# Designing a nanobody against an NmrA-like domain

The target is an NmrA-like domain from Pentapetalae.

Target sequence: MTENSKILIIEVTGNLGHEIAKASLQYSHPTFTLVRDSAFSDPLKSLKLQSLQNFGATLFKGSLEDEASLIEAVKKVDGVICTVSAKQVLDQKLLIKVIKQVGSIRF

Starting nanobody, numbered sequentially along the chain: DVQLVESGGGLVHPGGSLRLSCAASGRTSGILFMGWFRQAPGKDREFVAAISRSNGNTYYADSVQGRFTISRDNDKNSVYLQMNSLKPEDTAVYYCAAFVVESSYYYYRYNLYWGRGTQVTVSS

A model of the two together, with the target as the first chain:
């Protein structure tokens, strides 16, 4: 990537997503993720999110189940990385729909 | 905007007990969790325990599970850490911490506030 591409990383509280988000920030990419209210019930998830924020991540309000929040987040980035489990297939379909609808995603 | 004051540290023999207290003041309305971290000489600060303000759920590091108990008094914005069966490896400065979330139209911001720390020394 030749410019500091803006990257939305979906699901950063799991091990893989957390490491991808850290790497994105270490390579100076503006890095964004979605945070739902349920994350407030888990201090380990909160610690991971706070750590990423300290490295410069932006924590958008939203979730894979909330189409309006996805549209707003996707509009603000150049690329999307999704690390959710296979059991969230319907959530991935909504993300793909939004990516096509917004039309600005490069990767 | 959140001030945290710890107390209860000290020197104890192995197998002993201590009870730490932490009181929060200032802008406490957004506190999600209060808890404890510790830092031994030459090591990074590590998570010890936390308790949710809203539902009282507790979380512990593996190294303290079964020996330490966190509790709360929401009316006093306070948390307590009962430390039993203390070991020399529990020697550290213990910091109270408060996790605070602020919300704007599109995004969240997490703030982590720290107390000054209280020394716990477990030694023969």
């Amino acid at each position: 990537m030749t410019e500091n591409s803006k990257i939305l990383i979906i699901e950063v509280t799991g091990n893989l997503g957390h490491e991808i988000a850290k790497a994105s920030l270490q390579y100076s990419h503006p890095t964004f993720t979605l945070v739902r209210d349920s994350a407030f019930s888990d201090p380990l998830k909160s610690l991971k999110l706070q750590s990423l924020q300290n490295f410069g991540a932006t924590l958008f309000k939203g979730s894979l189940e909330d189409e309006a929040s996805l549209i707003e987040a996707v509009k603000k980035v150049d690329g999307v990385i999704c690390t959710v489990s296979a059991k969230q297939v319907l959530d991935q379909k909504l993300l793909i729909k939004v990516i096509k609808q917004v039309g600005s995603i490069r990767f | 905007d959140v001030q945290l004051v710890e107390s209860g540290g000290g020197l104890v023999h192995p197998g002993g007990s201590l009870r730490l207290s932490c009181a929060a003041s200032g802008r406490t309305s957004g506190i999600l969790f209060m808890g404890w971290f510790r830092q031994a000489p030459g090591k990074d600060r590590e998570f010890v325990a936390a308790i949710s303000r809203s539902n009282g759920n507790t979380y512990y590091a593996d190294s303290v599970q079964g020996r330490f108990t966190i509790s709360r008094d929401n009316d006093k914005n306070s948390v307590y850490l009962q430390m039993n069966s203390l070991k020399p490896e529990d020697t550290a400065v213990y910091y109270c911490a408060a996790f605070v979330v602020e919300s704007s139209y599109y995004y969240y911001r997490y703030n982590l506030y720290w107390g000054r720390g209280t020394q716990v020394t477990v030694s023969s």

All structures and binding outcomes here are computed predictions, not measurements.

## CDR3 and CDR1

Candidate 1 carries p.Tyr108Val in CDR3. The binder's tyrosine packs against target Val35, Phe40 and Lys61, hydrogen-bonds to Asp37 and pairs backbones with Leu59. Is this replacement an upgrade for binding?

Prediction: No, it's a sideways move, and the starting nanobody remains the working design. Valine loses target Val35 and Asp37, and binder Ser103 loses its bond to target Lys61. The surviving backbone pairing and packing against Phe40 and Lys61 appear sufficient.

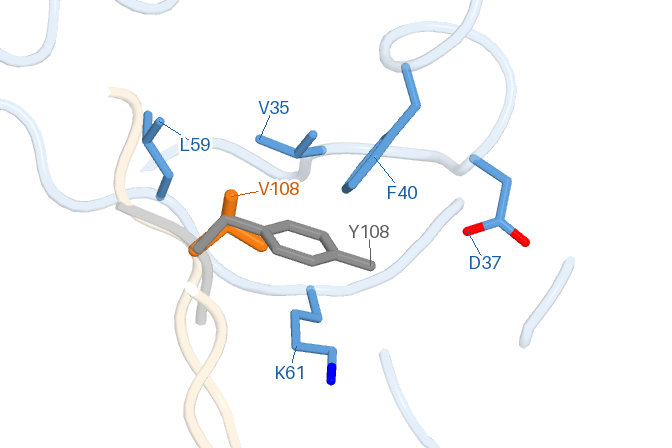
The p.Tyr108Val site, with the old side chain gray, the new one orange, and target Val35, Asp37, Phe40, Leu59 and Lys61 blue. Here and below, any dashes link polar atoms that lie close in one sampled model; the description keeps to bonds found in a majority of the models.

Candidate 2 combines p.Leu32Phe in CDR1 with p.Tyr110Ser and p.Leu112Asn in CDR3. Binder Leu32 touches target Phe40, and binder Leu112 touches target Gln50. The binder's Tyr110 lies against target Phe40, Ser46, Leu49, Gln50 and Leu59, its backbone bonding to Gln53. Could you say whether the binder now attaches better?

Prediction: No, it attaches less well. No reliable bound structure emerges. Small polar side chains at 110 and 112 may sacrifice useful packing, though Phe32 could also be responsible.

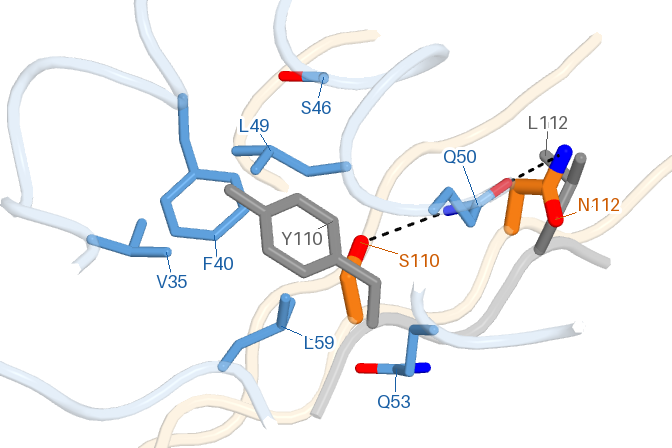
Replacements p.Tyr110Ser and p.Leu112Asn near target Phe40, Gln50 and Gln53.

Candidate 3 pairs p.Ser104Gly with p.Tyr107Phe in CDR3. The binder's serine bonds through its backbone to target Lys61, and its tyrosine rests on target Phe60. Do these replacements disrupt association?

Prediction: Yes, association is severely disrupted, and the binder's placement becomes uncertain. Glycine may loosen the loop, or the missing tyrosine hydroxyl may matter.

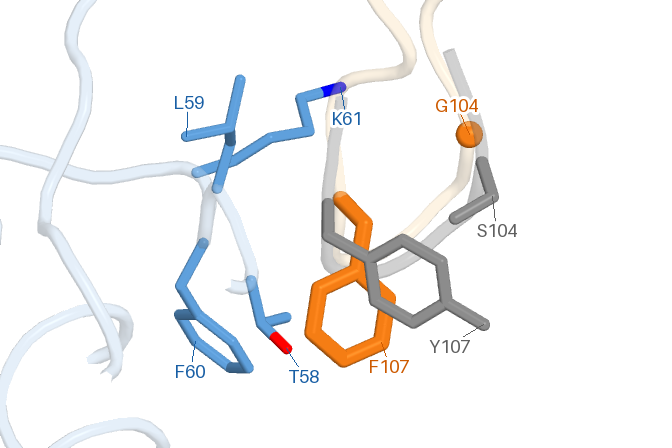
Replacements p.Ser104Gly and p.Tyr107Phe beside target Phe60 and Lys61.

Candidate 4 carries p.Phe33Ala in CDR1 and p.Tyr107Leu in CDR3. Binder Phe33 covers target Phe40, Ser41, Asp42 and Pro43, while binder Tyr107 meets target Phe60. How would you characterise the impact on the bound state?

Prediction: The bound state is greatly destabilised, with no dependable model of the complex. Each replacement removes an aromatic ring from the interface, and either loss could explain this.

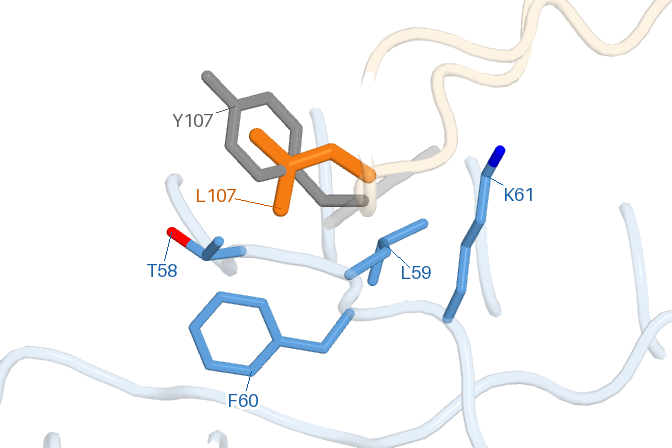
Replacement p.Tyr107Leu near target Thr58 and Phe60.

Candidate 5 makes p.Arg109Gln and p.Tyr110Arg in CDR3. Binder Arg109 only grazes target Gln53, whereas binder Tyr110 spreads across the target patch around Phe40 and Gln50. Is this pair an upgrade over the working design?

Prediction: No, it's a large downgrade. The model cannot place the binder convincingly. A charge at 110 may suit this partly hydrophobic patch poorly, but the replacement at 109 cannot be ruled out.

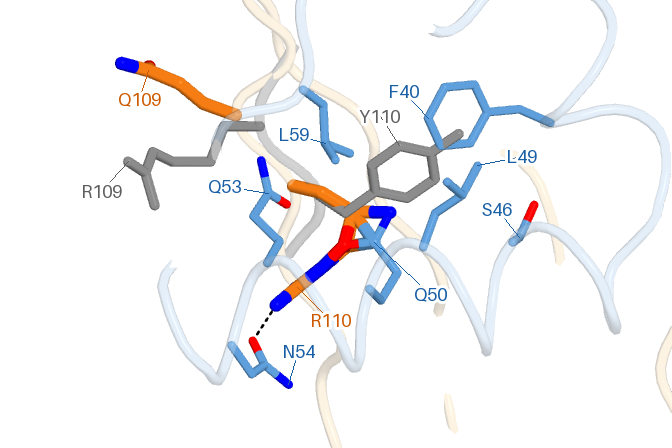
Replacements p.Arg109Gln and p.Tyr110Arg with target Phe40, Gln50 and Gln53.

## The target strand from Leu59 to Lys61

Candidate 6 joins p.Leu32Phe in CDR1 to p.Tyr106Pro in CDR3. Binder Leu32 touches target Phe40; binder Tyr106 pairs backbones with target Lys61 and leans on Glu72. Would you say the binder attaches better afterwards?

Prediction: No, it attaches less well, and its position is unresolved. Proline has no backbone NH and restricts loop shape, which could upset the strand pairing. Phe32 again shares the suspicion.

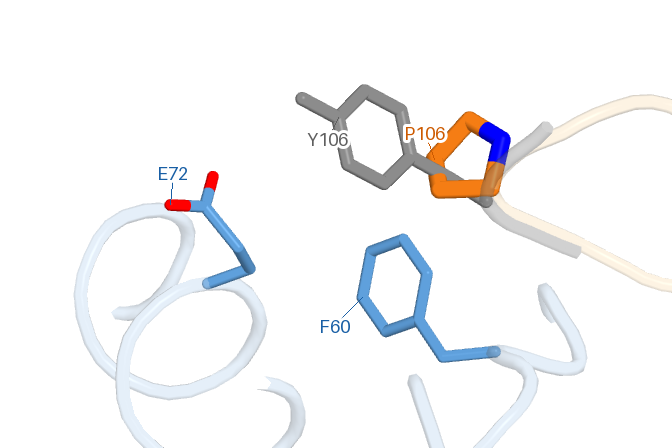
Replacement p.Tyr106Pro beside target Phe60 and Glu72.

Candidate 7 carries p.Tyr106Asp alone, exchanging the binder ring that touches target Glu72 for a short acid, where the backbone pairs with target Lys61. Does this disrupt association?

Prediction: No, association is essentially unaffected, and the working design stays. Aspartate keeps the backbone bond and trades the Glu72 packing for a salt bridge to target Lys76. At this stage, the backbone may matter more than the side chain.

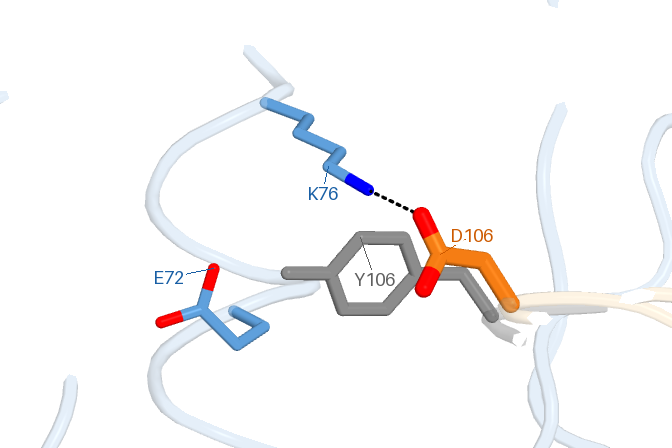
Replacement p.Tyr106Asp with target Glu72 and Lys76.

Candidate 8 carries p.Tyr108Thr, replacing the binder tyrosine that contacts target Val35, Asp37, Phe40, Leu59 and Lys61. What is the impact on the bound state?

Prediction: The bound state is greatly destabilised, and no trustworthy arrangement is found. Similarly shaped valine is tolerated, so size is an unlikely cause. Threonine's hydroxyl may put polarity close to the backbone, where target Phe40 favours a nonpolar neighbour.

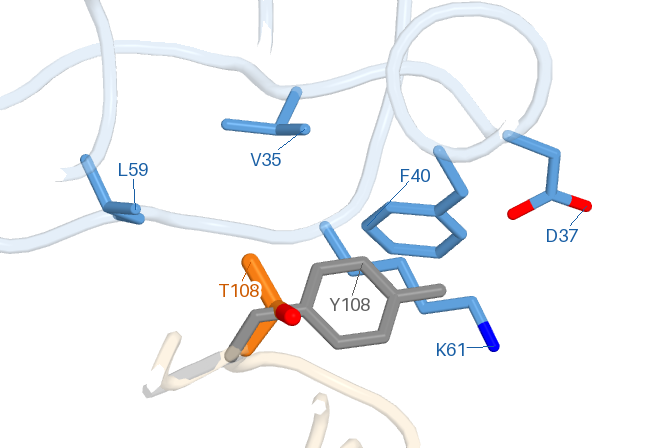
Replacement p.Tyr108Thr among target Val35, Asp37, Phe40 and Lys61.

## The surface around target Phe40 and Pro43

Candidate 9 carries p.Tyr110Val in CDR3. The binder's ring touches target Phe40, Ser46, Leu49, Gln50 and Leu59, and its backbone bonds to Gln53. Is valine an upgrade for binding?

Prediction: Yes, it's an upgrade, and this becomes the working design. Valine retains only target Phe40, Gln50 and the Gln53 bond, while binder Tyr108 gains packing against target Asp37. A compact hydrophobic group may let the loop settle better, despite touching less.

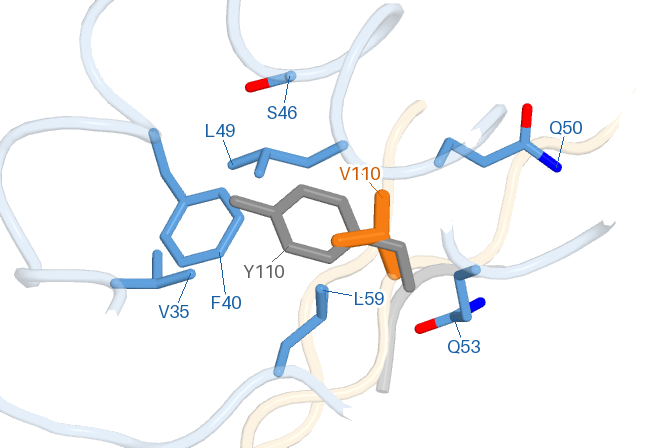
Replacement p.Tyr110Val near target Phe40, Ser46, Leu49 and Gln50.

Candidate 10 combines p.Ala50Leu in CDR2 with p.Tyr108Asn in CDR3. Binder Ala50 sits against target Pro43; binder Tyr108 contacts target Val35, Asp37, Phe40, Leu59 and Lys61. Could you say whether the binder attaches better than before?

Prediction: No, it attaches far less well, without a credible bound structure. Leucine may crowd Pro43, and asparagine, short and polar like threonine, may suit 108 poorly. Their effects cannot be separated.

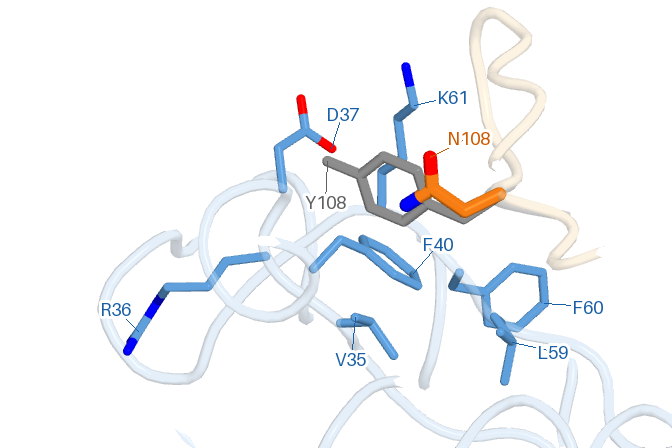
Replacement p.Tyr108Asn with target Asp37, Phe40, Leu59 and Lys61.

Candidate 11 makes p.Ser104His, p.Tyr106Arg and p.Leu112Met in CDR3. Binder Ser104 and Tyr106 both bond through their backbones to target Lys61. The tyrosine also touches target Glu72, and the leucine target Gln50. Does this set disrupt association?

Prediction: No, association is about unchanged, and the set is not kept. Both backbone bonds survive, and methionine reaches target Leu47 as well as Gln50. That gain may offset binder Arg106 approaching the like-charged target Lys76, and binder Tyr107 leaving target Thr58.

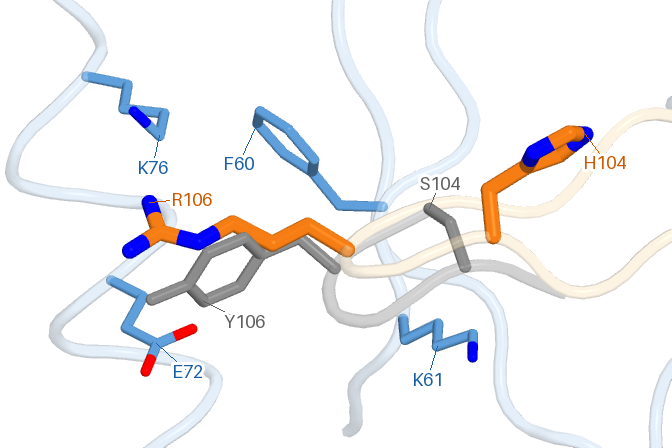
Replacements p.Ser104His and p.Tyr106Arg near target Lys61, Glu72 and Lys76.

Candidate 12 pairs p.Phe33His in CDR1 with p.Tyr59Trp in CDR2. Binder Phe33 now covers target Ser41, Asp42 and Pro43. Binder Tyr59 touches target Pro43 and bonds to the Ser41 backbone. How would you characterise the impact on the bound state?

Prediction: The bound state is stabilised, and both replacements enter the working design. Histidine packs against target Ser41 and Pro43 and hydrogen-bonds to the Phe40 backbone. Tryptophan gives up the Ser41 bond but keeps Pro43. The new bond, the broader ring at 59, or both may help.

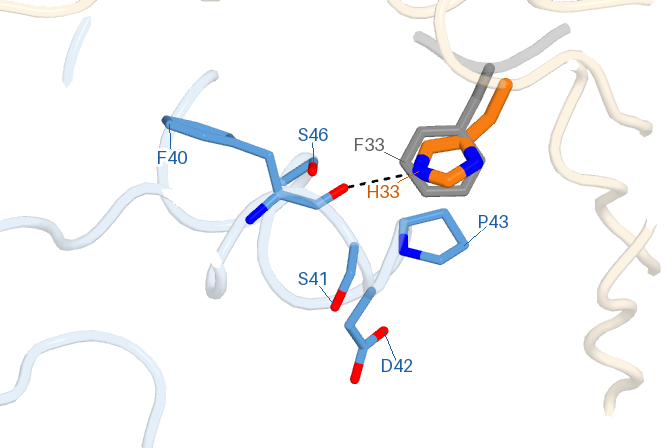
Replacement p.Phe33His against target Phe40, Ser41, Asp42 and Pro43.

## CDR3 between the target's strand and helices

Candidate 13 carries p.Tyr108Arg. The binder's tyrosine currently packs against target Val35, Asp37, Phe40 and Lys61 and pairs backbones with Leu59. Is arginine an upgrade over the working design?

Prediction: No, it's a downgrade. Arginine keeps the pairing and the packing on target Phe40 and Lys61, and forms a salt bridge with Asp37. However, it leaves Val35, its charge lies near Lys61, and binder Ser103 and Ser104 lose their bonds to that lysine. These costs plausibly outweigh the bridge.

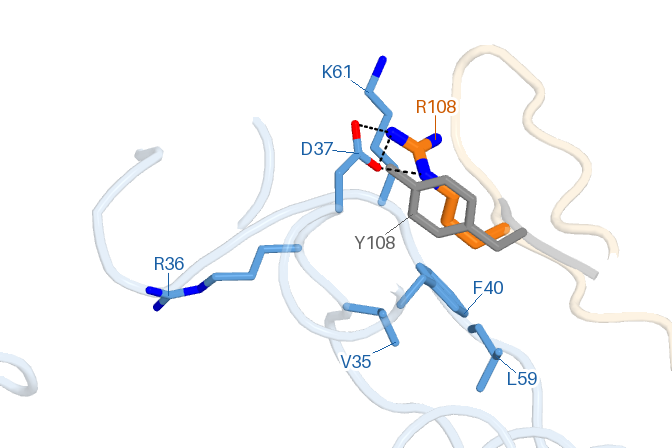
Replacement p.Tyr108Arg with target Asp37, Phe40 and Lys61.

Candidate 14 combines p.Phe99Trp, p.Tyr105Gly and p.Tyr108Arg in CDR3. Binder Phe99 rests on target Pro43, Ser46 and Leu47, and binder Tyr105 merely brushes target Lys61. The binder's Tyr108 has the contacts just described. Would you say the binder attaches better afterwards?

Prediction: Yes, it attaches better, and all three replacements join the working design. Tryptophan bonds to the target's Pro43 backbone and packs against Pro43 and Leu47, while glycine makes no lasting contact. Arginine bridges to target Asp37, now without the close charge repulsion from Lys61.

Binder Tyr106 gains target Phe60, Lys61 and Ser69, although the serine bonds to Lys61 go, as does binder Leu112's contact with target Gln50. Since arginine alone is unfavourable, Trp99, Gly105 or both must make the difference, perhaps by reseating the loop.

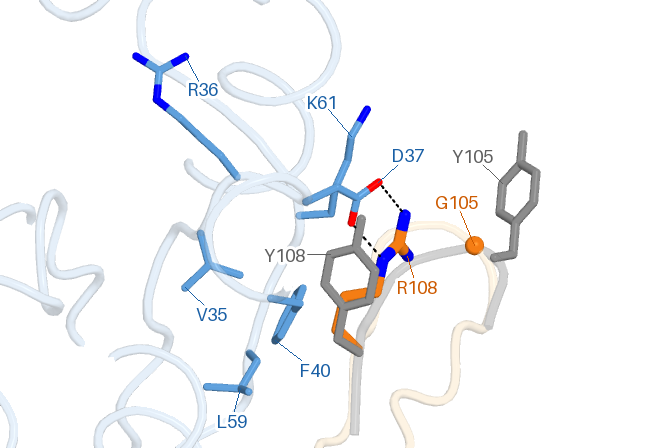
Replacements p.Tyr105Gly and p.Tyr108Arg near target Asp37, Phe40 and Lys61.

Candidate 15 makes p.His33Tyr in CDR1, with p.Trp99Phe and p.Val110Phe in CDR3. Binder His33 and Trp99 bond to the backbones of target Phe40 and Pro43 respectively. Binder Val110 touches target Phe40 and Gln50. Do these replacements disrupt association?

Prediction: Yes, association is severely disrupted. Both hydrogen bonds vanish, and binder Phe99 loses target Leu47, though binder Phe110 adds target Ser46. Binder Tyr106 stops packing against target Lys61, which binder Arg108's charge now approaches. The lost bonds and renewed bulk at 110 are both plausible causes.

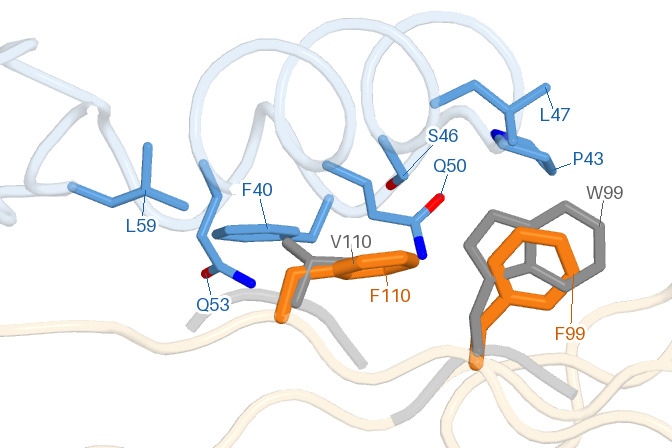
Replacements p.Trp99Phe and p.Val110Phe with target Phe40, Pro43, Leu47 and Gln50.

Candidate 16 pairs p.Val101His with p.Arg109Thr in CDR3. The binder's valine touches target Phe40, and its Arg109 now packs against target Gln53. What is the impact on the bound state?

Prediction: The bound state is destabilised. Histidine still meets Phe40, but threonine scarcely reaches Gln53. Binder Arg108 loses its bridge to target Asp37 and nears Lys61, whose packing with binder Tyr106 disappears. A shifted loop may cost more than binder His33 gains from a new bond to target Ser41.

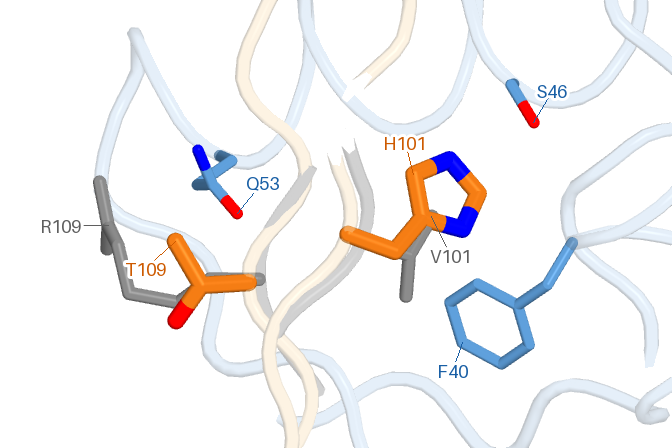
Replacements p.Val101His and p.Arg109Thr beside target Phe40, Ser46 and Gln53.

Candidate 17 carries p.Tyr106Val. The binder's tyrosine now lies against target Phe60, Lys61, Ser69 and Glu72, besides pairing backbones with Lys61. Is valine an upgrade for binding?

Prediction: No, it's a downgrade. Valine keeps only the backbone bond. Binder Tyr107 loses a hydrogen bond to target Lys76, and binder Arg108 nears target Lys61. Position 106 tolerates aspartate or arginine in earlier designs, but its ring seems to matter more now that it packs broadly.

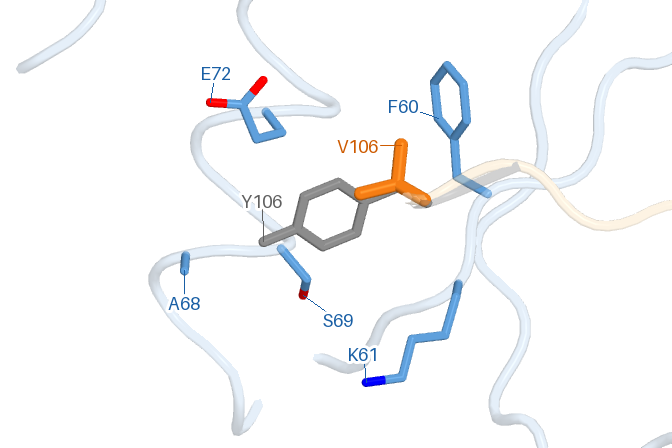
Replacement p.Tyr106Val among target Phe60, Lys61, Ser69 and Glu72.

Candidate 18 combines p.Trp59Val in CDR2 with p.Val110Met in CDR3. Binder Trp59 rests on target Pro43; binder Val110 touches target Phe40 and Gln50, its backbone bonding to Gln53. Could you say whether the binder attaches better than before?

Prediction: No, about as before, so the working design stands. Both positions keep their contacts, with valine adding target Leu44 and methionine adding target Ser46. Binder Leu32 and Leu112 regain target Phe40 and Gln50 respectively, but binder Tyr107 loses its bond to target Lys76. Gains and losses may roughly cancel.

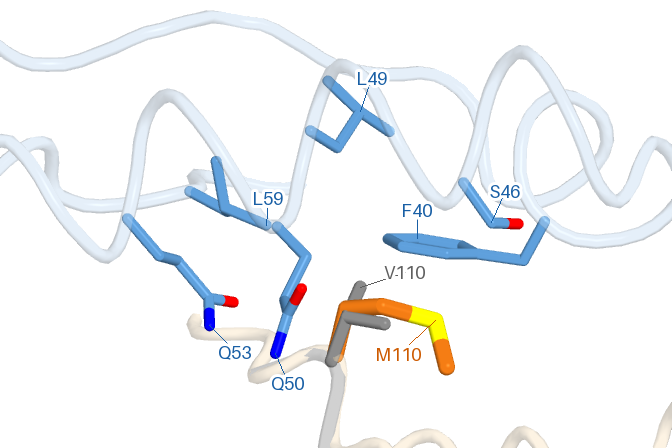
Replacement p.Val110Met near target Phe40, Ser46, Gln50 and Gln53.

## The whole interface

Candidate 14 is the best design overall, with a confidently modelled interface and far better predicted binding than the start. It carries p.Phe33His, p.Tyr59Trp, p.Phe99Trp, p.Tyr105Gly, p.Tyr108Arg and p.Tyr110Val.

Final sequence: DVQLVESGGGLVHPGGSLRLSCAASGRTSGILHMGWFRQAPGKDREFVAAISRSNGNTWYADSVQGRFTISRDNDKNSVYLQMNSLKPEDTAVYYCAAWVVESSGYYRRVNLYWGRGTQVTVSS

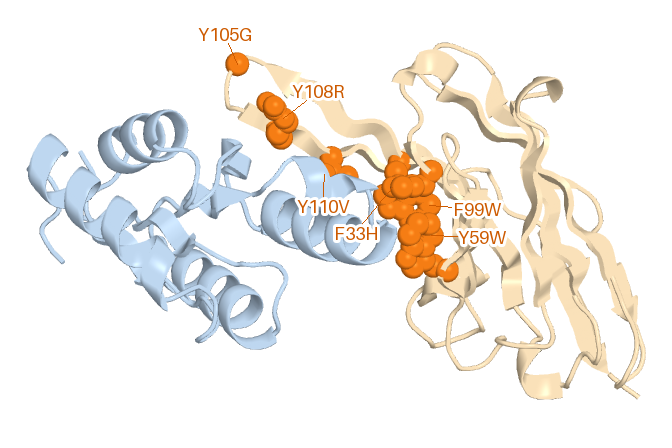
The final complex, with the target pale blue, the binder pale orange and side chains that differ from the start as orange spheres.

Along the target's strand, the predictions favour backbone pairing from binder 106 and 108 to target Lys61 and Leu59, with tyrosines at binder 106 and 107 against target Phe60. At binder 108, they favour a side chain with a nonpolar stem beside target Phe40. Arginine there reaches target Asp37, but features in an improvement only alongside Trp99 and Gly105.

Around target Phe40 and Pro43, they favour rings that also hydrogen-bond to the target backbone, as binder His33 and Trp99 do, although neither is tested alone. Binder Ala50 and Trp59 add packing on target Pro43, while binder Phe37, Phe47 and Leu112 cover target Leu47. Binder 110 is best served by a modest hydrophobic side chain such as valine, against target Phe40 and Gln50.

The predictions argue against short polar residues at binder 108, positive charge close to target Lys61, and losing the well-packed ring at binder 106. Less certainly, because these come in combinations, they discourage proline at binder 106, replacing Tyr107, enlarging Leu32 or Ala50, and polar or charged residues at 110.